# Nanobody mutants at the interface with a Clostridium DUF3006 protein

The target is a DUF3006 domain-containing protein from Clostridium.

Target sequence: MKEMFYIVDRIEGNNAILEDKEGNIINVEITNIRGNLKEGSVLYKKDSLYFIDEEATRIRSEEINNLLKGLWED

Starting nanobody, numbered sequentially along the chain: QVQLVETGGGLVQPGGSLRLSCTASGFTVEYAFLNWVRQAPGKGLEWLSRINDGDGEKKYADSVKGRFTISRDNAKNTLYLQMNSLQPDDTAVYFCARVGYRISQGEPDALSWGQGTQVTVSS

In silico complex, binder last:
Amino acid sequence: MKEMFYIVDRIEGNNAILEDKEGNIINVEITNIRGNLKEGSVLYKKDSLYFIDEEATRIRSEEINNLLKGLWED
Amino acid sequence: QVQLVETGGGLVQPGGSLRLSCTASGFTVEYAFLNWVRQAPGKGLEWLSRINDGDGEKKYADSVKGRFTISRDNAKNTLYLQMNSLQPDDTAVYFCARVGYRISQGEPDALSWGQGTQVTVSS
């Protein structure tokens, strides 16, 4: 079910710019995305719609935040 | 191409206030994970504040809590830092930073930050 996933890189106007696991860039209209969209959201495609995997998104966000701890003095 | 431009810095007396702006292009601030950081002379980067995408939850470093306020104006695609009760220790170059989440990068990347804006607090 999660074999094909996408990461939201950024949003420009009404389009989300996605990256798939092979590094391909895909433009998807926001109206075709379901869930709480943000940069870093992990999506899976079902039929013509994209859905946010909230658990996968949370896990990836934690991984990124842990890596960031080494970049700044707090 | 993602761009960030910091403005609003300057010379201010102790106890004064400044509002910094970070104007973004090539992405939409509402959906982004954005941070303010600063670098004082001869020191490393110090994280100050962040605003979560979507819900707008705000976090602050203890050193600035109660004096600094992060906010954004989605219509202007701009991030702000309101700085009150400024002290000489706040003298630094201030940057806003966007963190990228692309699969192909592997590590967090703060490539998306501007040239910074200088804040000098002096009598």
């Amino acid at each position: 079910m999660k074999e094909m996933f996408y990461i939201v890189d950024r949003i420009e106007g009404n389009n989300a710019i996605l990256e798939d696991k092979e590094g391909n860039i895909i433009n998807v209209e926001i109206t075709n995305i379901r869930g709480n969209l943000k940069e870093g959201s992990v999506l899976y495609k079902k039929d013509s719609l994209y859905f946010i995997d909230e658990e996968a998104t949370r896990i990836r966000s934690e991984e990124i935040n842990n890596l960031l701890k080494g970049l700044w003095e707090d | 191409q993602v761009q960030l431009v910091e403005t609003g810095g300057g010379l201010v007396q102790p106890g004064g206030s400044l509002r910094l702006s970070c104007t973004a292009s090539g992405f939409t601030v509402e959906y982004a994970f954005l941070n303010w950081v600063r670098q004082a002379p001869g020191k490393g980067l110090e994280w100050l504040s962040r605003i979560n995408d979507g819900d707008g939850e705000k976090k602050y470093a203890d050193s600035v809590k109660g004096r600094f306020t992060i906010s954004r104006d989605n219509a202007k695609n701009t991030l702000y830092l309101q700085m009150n009760s400024l002290q000489p220790d706040d003298t630094a170059v201030y940057f806003c930073a966007r963190v990228g989440y692309r699969i192909s990068q592997g590590e967090p990347d703060a490539l998306s930050w501007g040239q910074g804006t200088q804040v000098t607090v002096s009598s």

All structures and effects are computed rather than measured, with each outcome drawn from a comparison of predicted interfaces.

## CDR3 and CDR1

V99S, in the binder's CDR3, is likely a major setback. V99 rests against L68 on the target's helical face, whereas the serine mutant cannot be placed on the target with confidence. A small polar side chain is presumably a poor partner for this leucine. The starting sequence remains the working design.

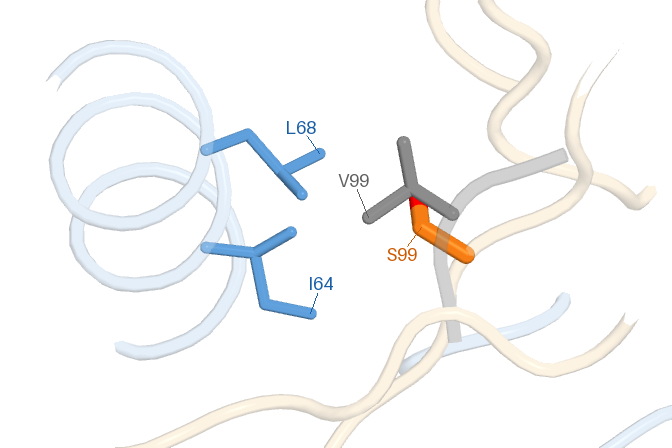
V99S near target I64 and L68, with the old side chain in gray, the new one in orange and target residues in blue. These views use one predicted model apiece and draw its polar contacts as dashes; the description keeps to bonds found in a majority of the models.

As far as predicted binding goes, Y31V in CDR1 with I103K in CDR3 is strongly detrimental. Y31 lies against target I11, L37 and K38 and shares a backbone hydrogen bond with E39, while I103 covers target F5 and I7 and bonds through its backbone to E19. The mutant yields no reliable complex and is dropped. Either mutation could cost nonpolar contact, and their effects cannot be separated.

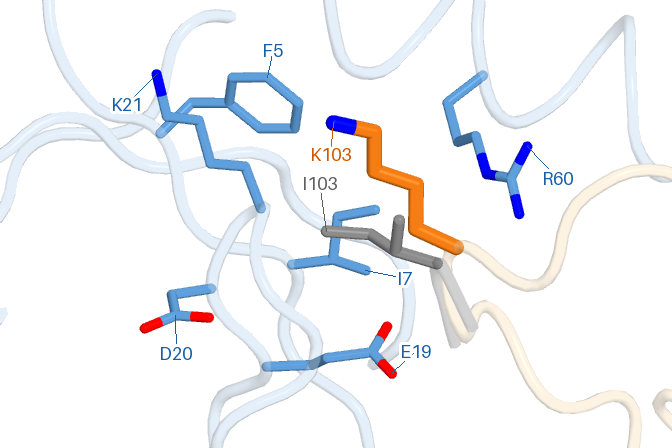
I103K, shown with target F5, I7, E19 and R60.

The form carrying G26E in CDR1 and R102Q in CDR3 is predicted to grip the target far less tightly. G26 only grazes target R10 and E12, but R102 contacts target D9, forms a salt bridge with E19 and bonds through its backbone to R60. No dependable binding mode emerges, and neither mutation is kept. Losing the salt bridge is a plausible cause, although G26E may contribute.

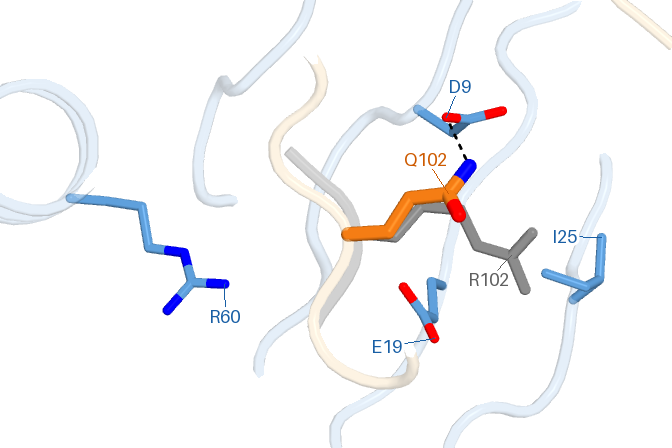
R102Q, shown with target D9, E19, I25 and R60.

## CDR1 beside target R10

Put simply, F27W is expected to make the binder stick less tightly. F27 sits against target R10, whereas tryptophan only brushes R10, I11, E12 and E39. Hydrogen bonds from binder T28 to the backbone of target I11, and between the backbones of binder L45 and target E73, also disappear. The larger ring may unsettle the fit, and F27 stays.

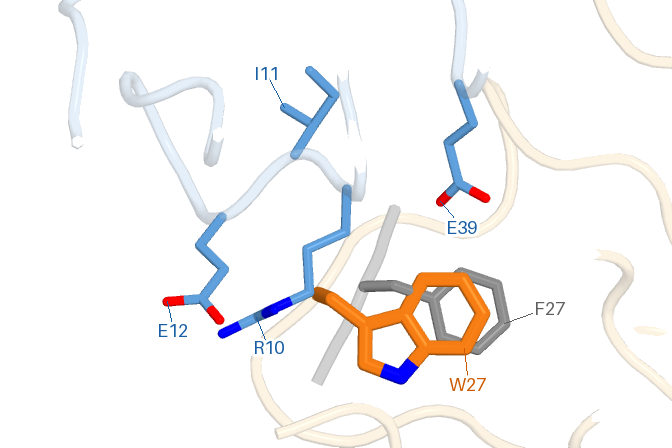
F27W beside target R10, I11, E12 and E39.

For the neighboring mutation G26W, predicted binding holds about level. Tryptophan, like glycine, makes only glancing contact with target R10 and E12, while elsewhere binder N35 comes to touch target W72. The position appears to have room for bulk but little use for it, and the working design is unchanged.

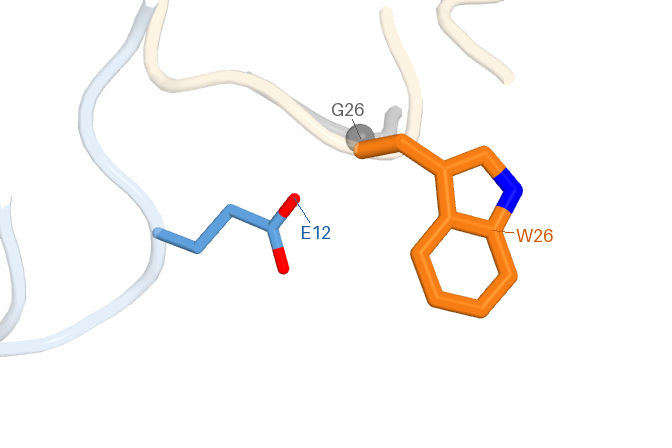
G26W beside target E12.

## CDR3 across the target's strands and helical face

The CDR3 mutant I103R with A110L, modelled against the target, shows a gain in affinity. A110 has no consistent contact, but leucine reaches target I64, L67, L68 and L71, a hydrophobic helical surface that suits it. R103 keeps the contact with target I7 and the backbone bond to E19, but gives up F5 and lies near the like charge of R60. Binder N35 and W47 also pick up target W72 and D74, respectively. The leucine packing is an attractive explanation, though neither mutation is tested alone. Both enter the working design.

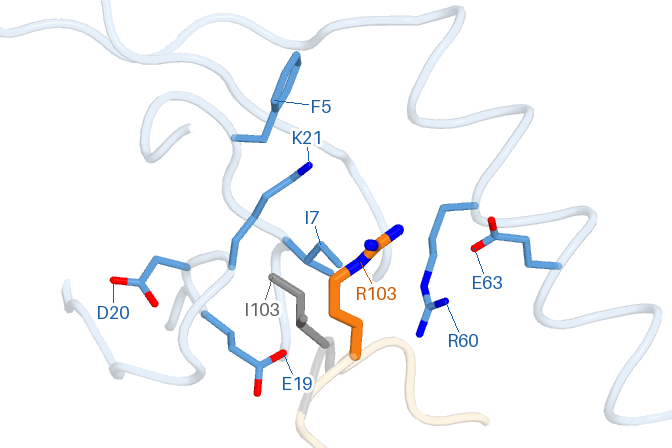
I103R among target F5, I7, E19, R60 and E63.

R102L is likely a step backward. Leucine still lies against target D9 and E19, but the salt bridge to E19 and the backbone bond to R60 are gone, as is the contact of binder W47 with target D74. This acidic patch seems to prefer a positive partner, and R102 is retained.

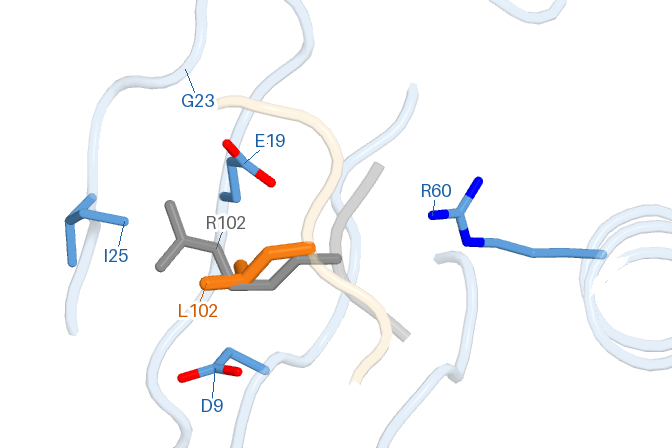
R102L with target D9, E19, G23, I25 and R60.

In terms of computed binding, R98G with L110R, both in CDR3, is highly detrimental. R98 forms salt bridges with target D9 and E39 and a hydrogen bond to the D9 backbone, none of which glycine has a side chain to supply. L110R puts a charge where leucine meets the target's hydrophobic face. Either could explain why the mutant has no trustworthy placement, and it is set aside.

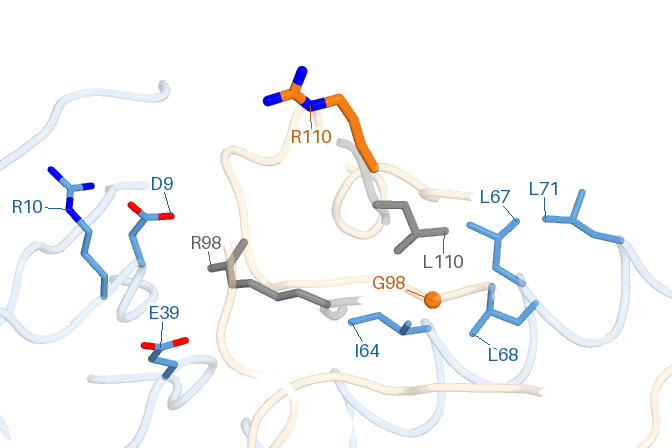
L110R and R98G with target D9, E39, I64, L67, L68 and L71.

The Y101F form of the binder is predicted to grip the target more tightly. Both rings at this CDR3 position lie against target E39, G40 and I64, and the backbone bond to R60 persists, so the contacts do not explain the gain. One possibility is that the tyrosine hydroxyl is costly to bury. F101 joins R103 and L110 in the working design.

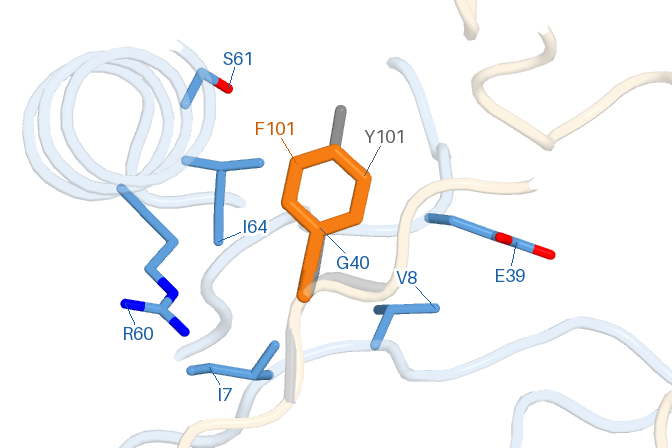
Y101F among target I7, E39, G40, R60 and I64.

In short, R98A with R102K is expected to make the binder stick far less tightly. These arginines supply the salt bridges to target D9, E39 and E19, and without them the arrangement of the complex is uncertain. Alanine removes one charge, while lysine keeps the other with a different reach and geometry. The share of each is unknown, and both arginines stay.

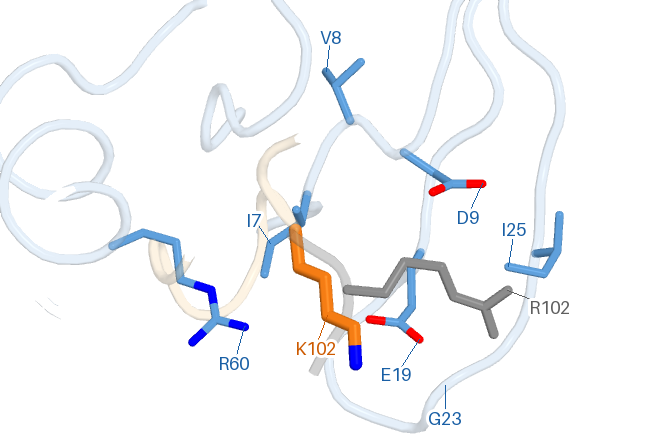
R102K, laid onto the working design's pose, with target D9, E19, I25 and R60.

## Around the target's E39 loop, W72 and E19

With A32G, in CDR1, predicted binding worsens sharply. A32 only skims target E39, yet the glycine mutant cannot be positioned reliably. So light a contact does not account for the loss, which may instead reflect a more flexible CDR1 backbone. Alanine is kept.

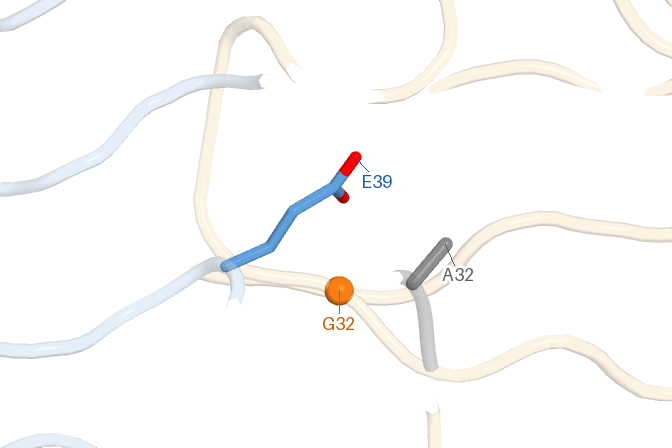
A32G, laid onto the working design's pose, beside target E39.

Mutant L111W, in CDR3, shows a large loss in computed affinity. Tryptophan meets the same target residues as leucine: L68, L71 and W72. Around it, however, binder N35 loses target W72, binder L110 loses target L71, and the backbone bond between binder W47 and target E73 breaks. The bulky ring may push the target's C-terminal segment out of place, and L111 remains.

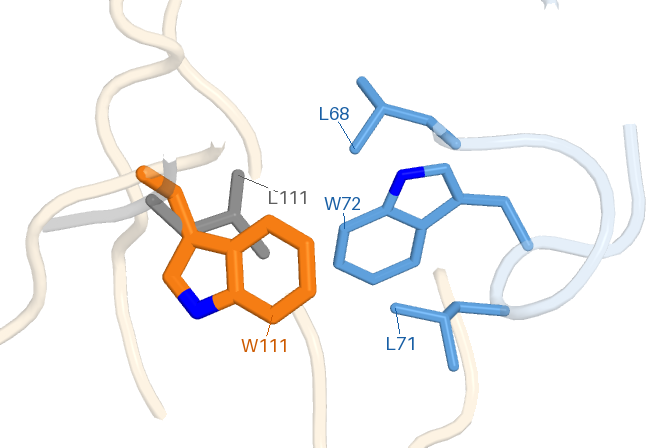
L111W against target L68, L71 and W72.

S104H, also in CDR3, is likely a wash. Serine forms a hydrogen bond with target E19, whereas histidine finds no lasting partner. That bond appears dispensable, perhaps because binder R102 and R103 also engage E19. The working design keeps serine.

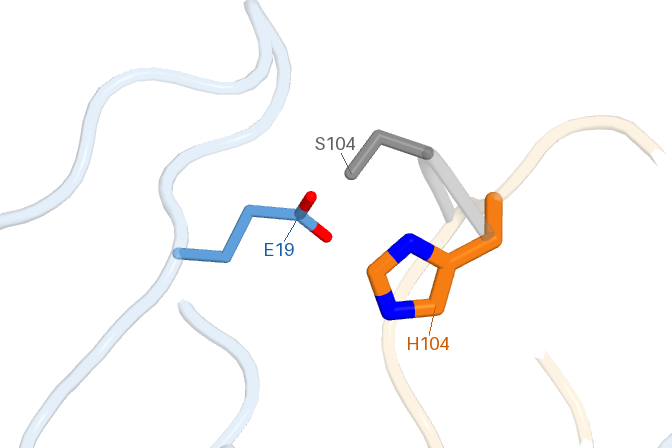
S104H beside target E19.

As far as modelled binding goes, Y31K in CDR1 with G100I in CDR3 is severely detrimental. Y31K removes the ring that lies against target I11 and K38, and G100I adds a branched side chain where glycine scarcely reaches target I64. No convincing complex results, and the pair is discarded. Lost aromatic packing, repulsion from target K38 or crowding in CDR3 could each play a part.

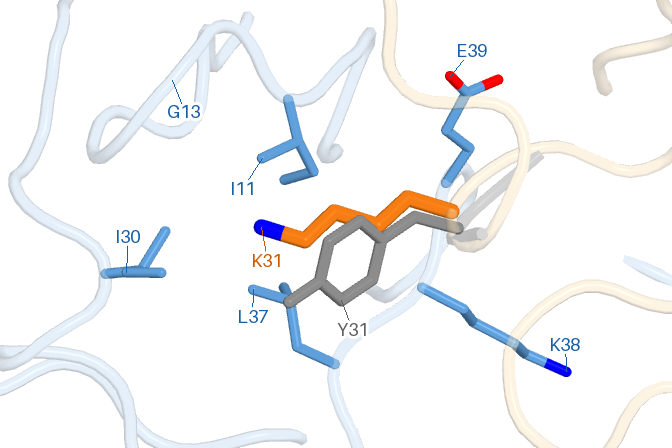
Y31K, laid onto the working design's pose, with target I11, L37, K38 and E39.

The L111I form is predicted to grip the target about as tightly as the working design. Isoleucine keeps target L68 and W72, but both it and binder L110 lose L71, while binder W113 gains contact with target W72. These shifts may offset each other, suggesting that a leucine-sized side chain fits where tryptophan does not. The mutation is not carried forward.

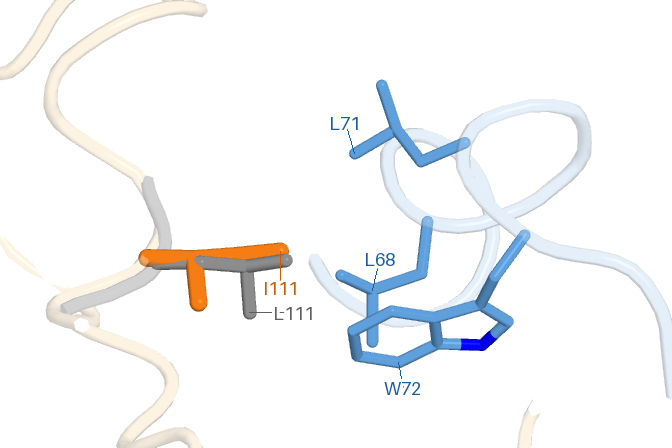
L111I with target L68, L71 and W72.

Put plainly, R102Q alone is expected to make the binder stick much less tightly. Glutamine preserves the contacts with target D9 and E19 and the backbone bond to R60, losing only the E19 salt bridge. Together with R102L, this points to a need for positive charge, although the contacts do not explain why glutamine costs more than leucine. R102 stays.

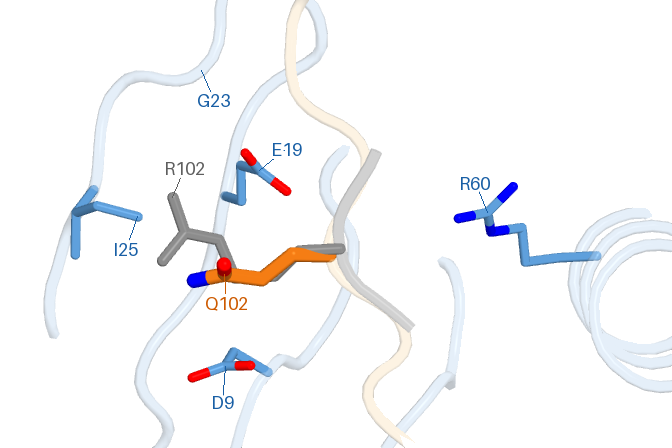
R102Q with target D9, E19, G23, I25 and R60.

## CDR2 beside target K38 and E39

With D53N, in CDR2, predicted binding improves. Aspartate rests against target K38, and asparagine keeps that contact while adding a hydrogen bond to the backbone of target E39. The amide can donate a hydrogen bond where the carboxylate cannot, and removing a negative charge near E39 may also help. N53 enters the working design.

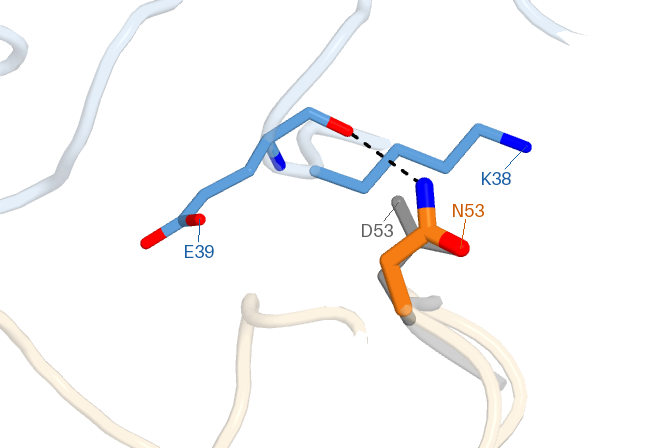
D53N beside target K38 and E39.

## The interface as a whole

The best design overall carries D53N, Y101F, I103R and A110L. It is predicted to bind far better than the starting nanobody, and its interface is modelled with confidence.

Final sequence: QVQLVETGGGLVQPGGSLRLSCTASGFTVEYAFLNWVRQAPGKGLEWLSRINNGDGEKKYADSVKGRFTISRDNAKNTLYLQMNSLQPDDTAVYFCARVGFRRSQGEPDLLSWGQGTQVTVSS

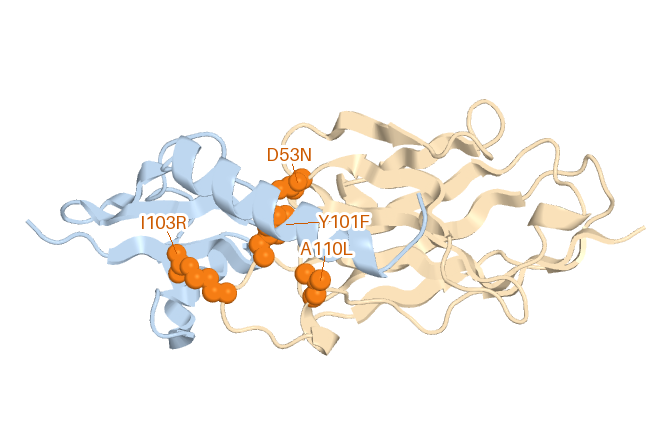
The whole final complex, with the target in pale blue, the binder in pale orange and side chains that differ from the start as orange spheres.

The predictions favor a binder that meets the target's acidic residues with arginine and its helical face with hydrophobic side chains. Binder R98 pairs with target D9 and E39, and R102 with target E19, though only R102 is tested alone. Binder V99, F101, L110 and L111 cover target I64, L68, L71 and W72, with phenylalanine preferred to tyrosine at 101 and either leucine or isoleucine accepted at 111. Binder N35, V37, L45 and W47, none of them mutated, hold the target's tail from W72 to D74.

Along target R10, I11 and the E39 loop, the favored design keeps F27, T28, Y31 and A32 in CDR1 and places a neutral amide at binder position 53. Positions 26 and 104 each tolerate a larger residue without benefit. The predictions argue against uncharged residues at 102, serine at 99, glycine at 32 and tryptophan at 27 or 111. On the weaker evidence of double mutants, they also discourage replacing Y31 or R98.